The target was the RNA-binding protein KhpA from Actinomycetes.

Target sequence: MLAQAVEHLIKNIVDFPDDVSVRSHENARGELLRVRVNPEDIGRVIGRNGRTANAVRTVAQAISDHKIRVDIMDVRR

Starting nanobody, numbered sequentially along the chain: QLQLVESGGGLVQAGGSMRLSCAASRNIEFWIVGWHRQAPGKQRELVAKIFIEATNYADSVKGRFTISRDNTKNTVYLQMNSLKVEDTAVYYCAADDVLTYDEYWGQGTQVTVSS

This is the structural model for those sequences.
Amino acid sequence: MLAQAVEHLIKNIVDFPDDVSVRSHENARGELLRVRVNPEDIGRVIGRNGRTANAVRTVAQAISDHKIRVDIMDVRR
Amino acid sequence: QLQLVESGGGLVQAGGSMRLSCAASRNIEFWIVGWHRQAPGKQRELVAKIFIEATNYADSVKGRFTISRDNTKNTVYLQMNSLKVEDTAVYYCAADDVLTYDEYWGQGTQVTVSS
């Protein structure tokens, strides 16, 4: 349940946790996690120099036995 | 600083069960926590790891071992069933802070499986 684990993590670092959703999509090249957040939280999820987004990608890849990609977008899309 | 203390190891007969505990000195809810083992004369190997509810297991233990956690106690468990002599090793708990990349290890607990 990687998507649920990532959703739990993101909800704990943002100002608008009720706007957070993470959906999983699998294809031949691996699993894509689409993370949706409030527009006001995009900067917080990316973090300074991308550190937070990189940490999310690192933990998702570290716990998985397949290729993981993470795409972060706002809820208006 | 994080301290990890393993417990629950000991002597058990083949086919038996044992549960290891890894107690952390602080909250590790958002850390990757894993169990590793090292048999005499062998390299340390990953056994299982957990992040929140996501888990991963070495092929040699799938279906026999279960990693779980209790966040109210800052503790991660390894339930070991259908133990084999080849499971004999020192078992280590390791925790990784995903934001700082710091890695912490416990002192290890001996598990001995007799035939």

All structures and outcomes were computational predictions, and none was confirmed by experiment.

## Round 1: F30→Y

Swapping F30→Y in the binder's CDR1 lowered predicted affinity relative to the starting design, which remained the reference. F30 had rested against target H8, L9 and N12, whereas the tyrosine variant could not be placed reliably on the target. The added hydroxyl may have been hard to accommodate there, although no dependable structure showed this.

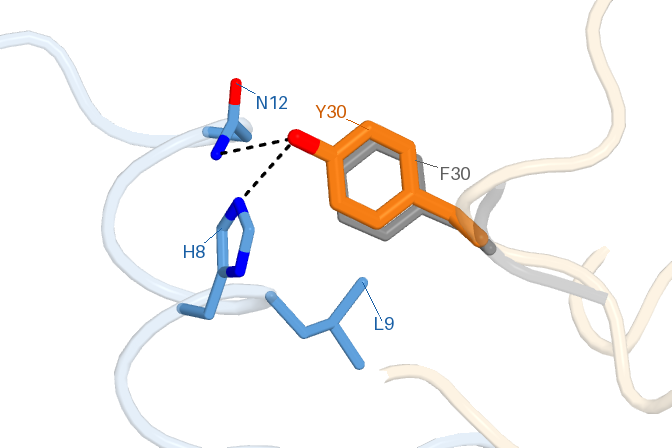
F30→Y beside target H8, L9 and N12, with the old side chain in gray, the new one in orange and target residues in blue. Dashes in these pictures mark polar contacts in a single prediction; the description keeps to bonds found in a majority of the models.

## Round 2: L99→F

With L99→F in CDR3, the modelled interface improved, and the variant became the reference. Leucine had only grazed target A55, but phenylalanine lay against both T52 and A55. The larger ring probably reached a stretch of helix that leucine could hardly cover.

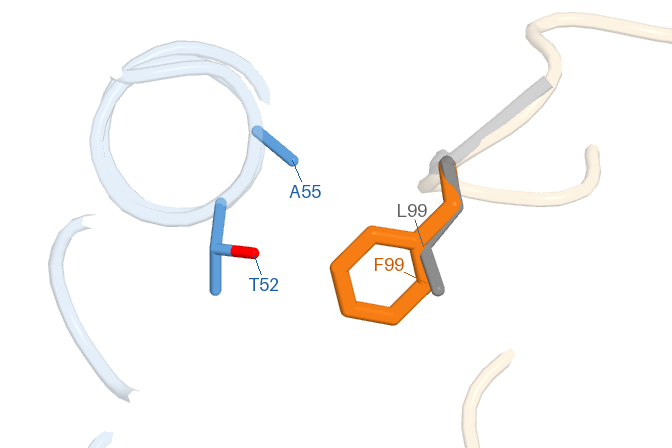
L99→F with target T52 and A55.

## Round 3: Y101→Q

The CDR3 swap Y101→Q was predicted to boost binding and was carried forward. Tyrosine had made marginal contact with target T58, and glutamine formed no persistent contact with the target. The contacts therefore did not explain the gain.

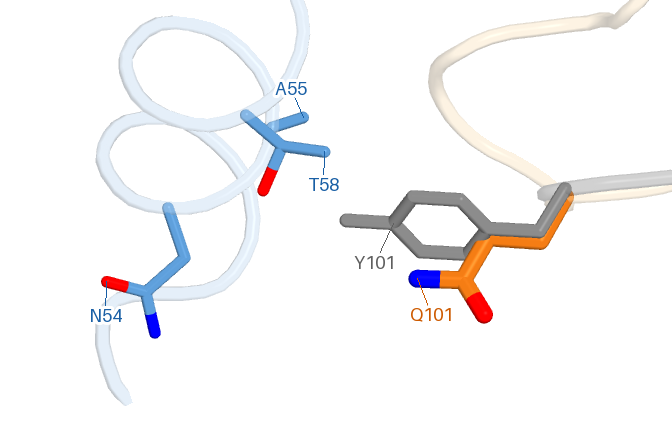
Y101→Q near target N54, A55 and T58.

## Round 4: T55→E and N56→S

When T55→E and N56→S were combined in CDR2, the modelled interface deteriorated, and neither was kept. Binder T55 had brushed target I63, while glutamate found no lasting partner. Serine stayed against I63 but lacked the hydrogen bond from N56 to its backbone, plausibly because it was too short. That loss could not be separated from the effect of the new charge next door.

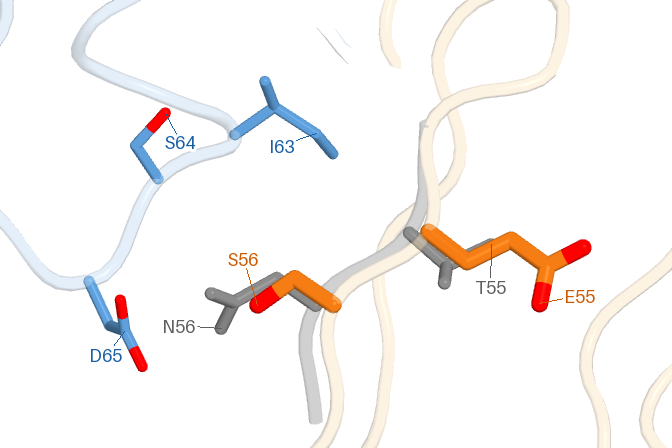
T55→E and N56→S with target I63, S64 and D65.

## Round 5: K49→R

Predicted affinity was essentially unchanged by K49→R in CDR2, so the reference kept lysine. Arginine preserved the hydrogen bond to the backbone of target A62, although lysine's packing against target I63 disappeared, as did the bond from binder N56 to the I63 backbone. Another long, positively charged donor appeared acceptable but offered no advantage.

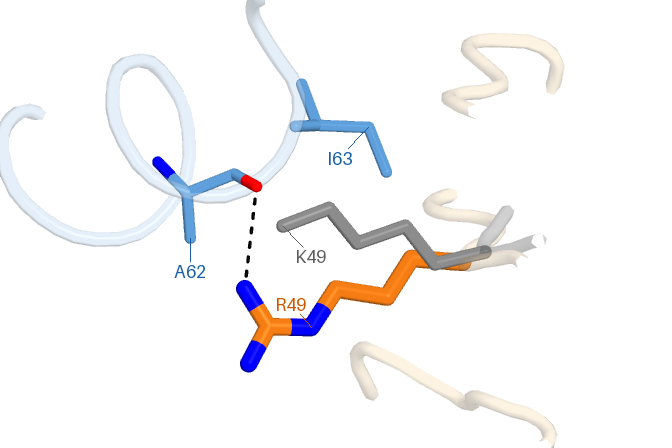
K49→R beside target A62 and I63.

## Round 6: F51→V and E53→I

Together, the CDR2 swaps F51→V and E53→I were predicted to diminish binding sharply, and both were dropped. F51 had sat among target A5, L9, V59 and I63, and E53 against target M1 and Q4. The variant had no reliable binding arrangement. Valine was probably too small to bridge the helices as the ring had, but replacing glutamate may also have contributed.

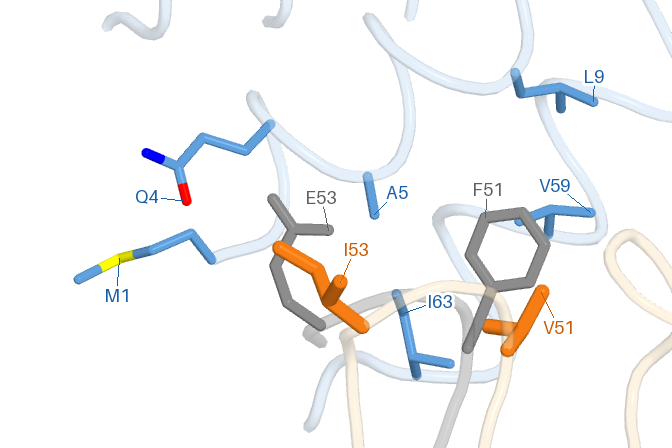
F51→V and E53→I with target M1, Q4, A5, L9, V59 and I63.

## Round 7: F51→W and A54→V

Pairing F51→W with A54→V in CDR2 gave much higher predicted affinity, and both swaps entered the reference. Tryptophan retained the contacts with target A5, L9, V59 and I63 and extended to L2 and V6. Valine touched target L2 and I63, as alanine had. Nearby, binder E53 gained a hydrogen bond to the backbone of target M1, while binder I52 lost contact with target L9. Fuller coverage of the hydrophobic patch was a plausible cause, though this round alone could not divide the credit.

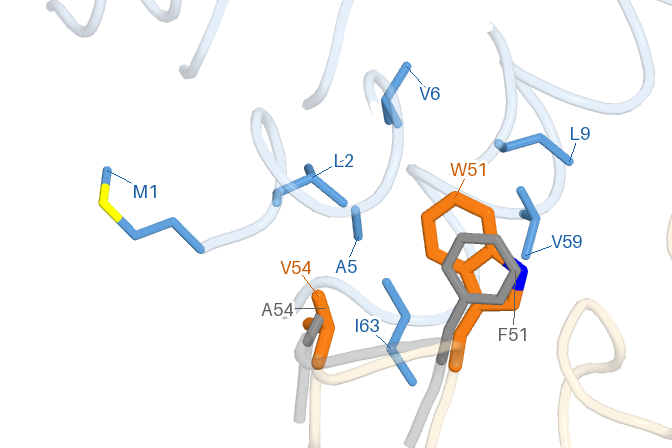
F51→W and A54→V among target M1, L2, A5, V6, L9, V59 and I63.

## Round 8: W51→F

The modelled interface deteriorated with W51→F in CDR2, and tryptophan was retained. Phenylalanine still met target A5, L9, V59 and I63 but no longer reached L2 or V6. Because binder V54 stayed in place, this comparison isolated a benefit of tryptophan, most likely the extra nonpolar surface buried by its larger ring system.

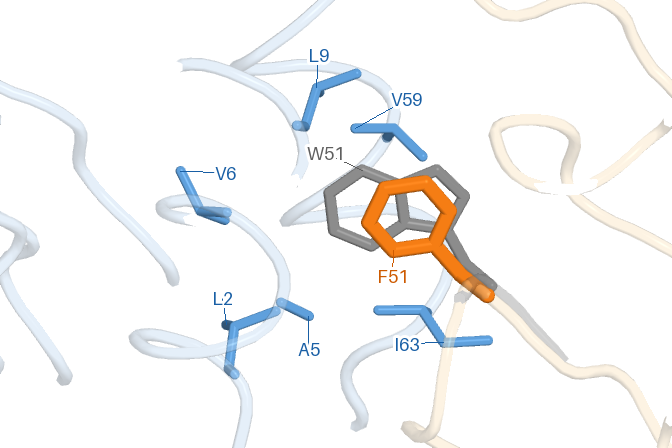
W51→F with target L2, A5, V6, L9, V59 and I63.

## Round 9: F30→W

In CDR1, F30→W was predicted to diminish binding, leaving the reference as it was. Both rings contacted target H8, L9 and N12, but the variant lost the hydrogen bonds from binder E29 to target H8 and from binder E53 to the target M1 backbone. The added bulk found no new partners and may have shifted the binder enough to disturb these bonds.

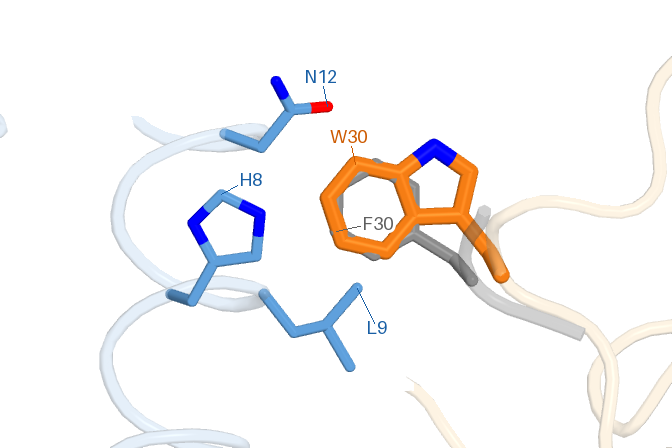
F30→W beside target H8, L9 and N12.

## Round 10: K49→W

Predicted affinity was far lower after K49→W in CDR2, and the swap was discarded. Lysine had donated a hydrogen bond to the backbone of target A62 while lying along I63; with tryptophan, the binder's placement was uncertain. Given that arginine was tolerated, this site probably suited a flexible side chain with a charged donor at its tip better than a rigid, bulky ring.

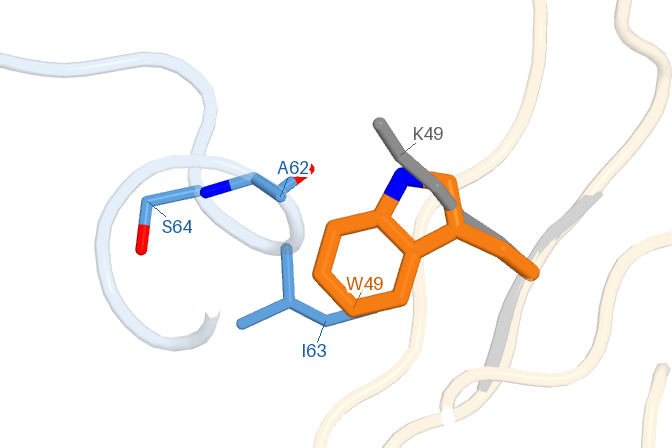
K49→W, with the variant superimposed on the reference pose, near target A62, I63 and S64.

## Round 11: V98→P and F99→R

A variant carrying V98→P and F99→R in CDR3 had lower predicted affinity and was set aside. Proline kept valine's contact with target V59 but not with A55. In the reference, F99 lay against target L9, T52 and A55, whereas arginine only skimmed A55. A charged group seemed poorly matched to this largely nonpolar surface, although the pair by itself did not show which swap mattered.

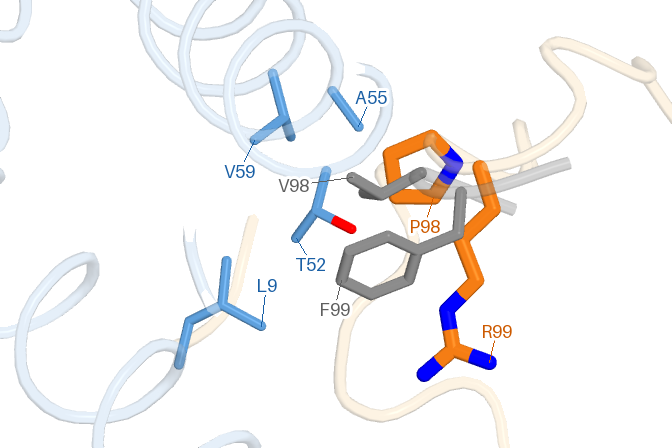
V98→P and F99→R with target L9, T52, A55 and V59.

## Round 12: F30→W and I50→F

With F30→W in CDR1 and I50→F in CDR2, the modelled interface deteriorated markedly, and the reference stood. W30 again preserved the contacts with target H8, L9 and N12, and binder E29 again lost its hydrogen bond to H8. Either side chain at binder position 50 made only glancing contact with target I63. The decline exceeded that for F30→W alone, suggesting an added cost of I50→F that the target contacts did not explain.

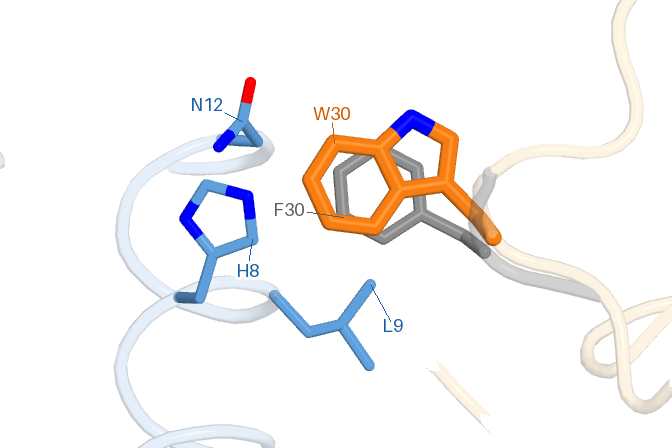
The F30→W swap of this pair, with target H8, L9 and N12.

## Round 13: N56→D

The swap N56→D in CDR2 lowered predicted affinity and was not adopted. Asparagine had both leaned on target I63 and hydrogen-bonded to its backbone, while aspartate kept only a faint contact. Binder E53 also lost its bond to target M1, and binder V98 its contact with target A55. Aspartate is similar in size to asparagine but lacks the amide donor, so it may have been unable to pair with a backbone carbonyl.

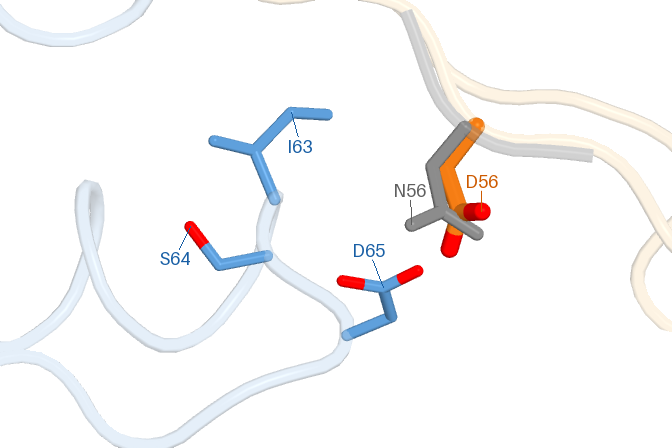
N56→D near target I63, S64 and D65.

## Round 14: W51→F and F99→Q

Combining W51→F in CDR2 with F99→Q in CDR3 was predicted to diminish binding greatly, and neither was carried forward. F51 gave up target L2 and V6, and Q99 traded the ring's packing against target L9, T52 and A55 for light contact with target R51, T52 and A55. The bond from binder E53 to target M1 also vanished. The decline was larger than with W51→F alone, consistent with a separate contribution from hydrophobic packing by F99.

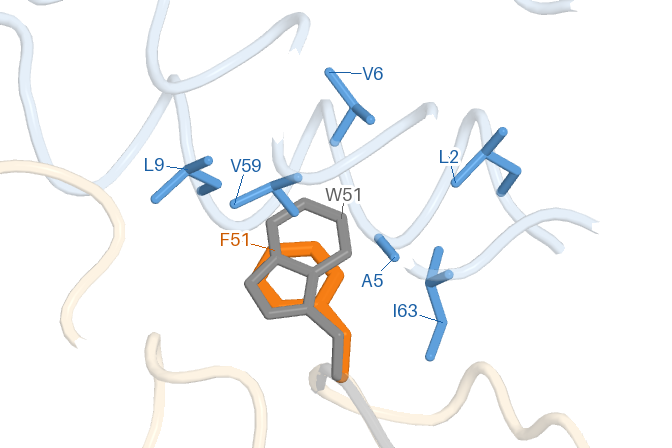
The W51→F swap of this pair, with target L2, A5, V6, L9, V59 and I63.

## Round 15: V98→P

On its own, V98→P in CDR3 left predicted affinity about level, and valine stayed in the reference. Proline maintained contact with target V59 but lost A55, and binder E53 lost its bond to the target M1 backbone. Neither interaction appeared essential here. The result pointed to F99→R as the likelier source of the decline in round 11.

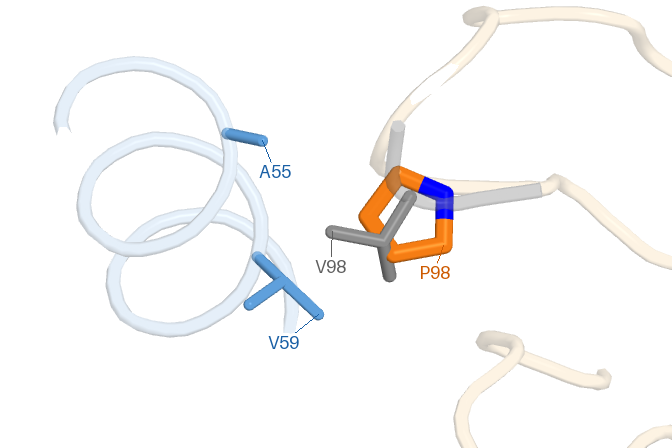
V98→P beside target A55 and V59.

## Round 16: F30→H and F99→W

Predicted affinity was lower with F30→H in CDR1 and F99→W in CDR3, so both phenylalanines were retained. Histidine stayed against target L9 and N12 and replaced the packing against H8 with a hydrogen bond. Tryptophan added target I13 and V56 to the existing L9, T52 and A55 contacts. This broader footprint did not account for the outcome, which could have reflected the more polar ring at position 30, the bulk at 99, or both.

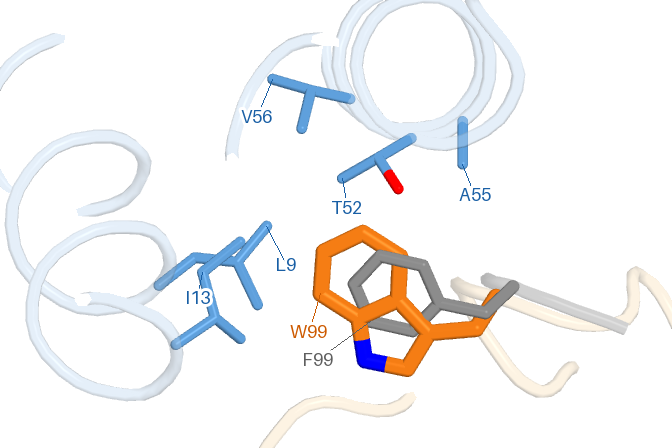
The F99→W swap of this pair, with target L9, I13, T52, A55 and V56.

## Round 17: I32→Q and W51→V

After I32→Q in CDR1 and W51→V in CDR2, the modelled interface deteriorated severely, and the pair was rejected. I32 had contacted target A62, and W51 had spanned target L2, A5, V6, L9, V59 and I63. No trustworthy complex emerged for the variant. As in round 6, valine probably left the hydrophobic patch underfilled, but it was never tested alone, and the polar glutamine may have added to the loss.

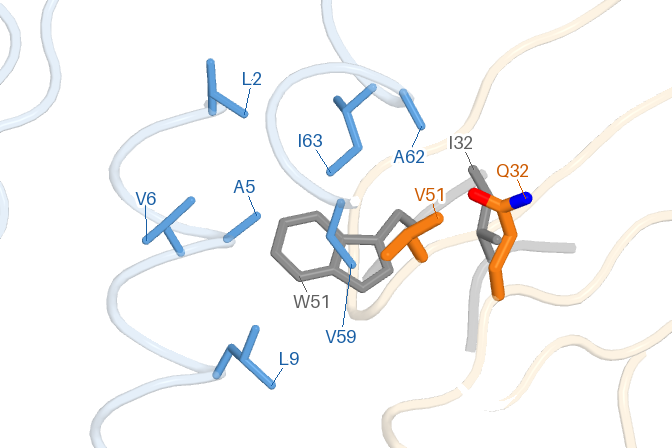
I32→Q and W51→V with target L2, A5, V6, L9, V59, A62 and I63.

## Final design and target preferences

The best design was the reference established in round 7, which carried F51→W, A54→V, L99→F and Y101→Q. Its predicted affinity was much higher than that of the starting design, and its interface was modelled with confidence.

Final sequence: QLQLVESGGGLVQAGGSMRLSCAASRNIEFWIVGWHRQAPGKQRELVAKIWIEVTNYADSVKGRFTISRDNTKNTVYLQMNSLKVEDTAVYYCAADDVFTQDEYWGQGTQVTVSS

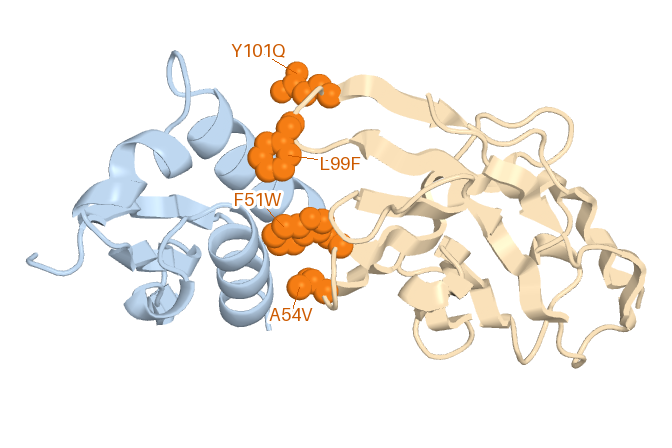
The final complex, with the target in pale blue, the binder in pale orange and side chains that differ from the start as orange spheres.

The predictions favored aromatic side chains of particular sizes against the target's largely nonpolar helical surface. Tryptophan was preferred at binder position 51, where it bridged target L2, A5, V6 and L9 to V59 and I63. Phenylalanine fared best at position 99, against target L9, T52 and A55, and at position 30, against target H8, L9 and N12. Binder I32, I52, V54 and V98 supplied the surrounding aliphatic contacts, with proline tolerated at 98.

The predictions also favored hydrogen-bond donors able to reach the target backbone at A62 and I63: lysine or arginine at binder position 49 and asparagine at 56. Binder E29 and E53 added bonds to target H8 and M1, respectively, while glutamine was preferred to tyrosine at 101 without an evident structural reason. Single swaps argued against tyrosine or tryptophan at 30, tryptophan at 49 and aspartate at 56. With less certainty, paired swaps argued against a small side chain at 51, phenylalanine at 50, and a polar or charged side chain at 99.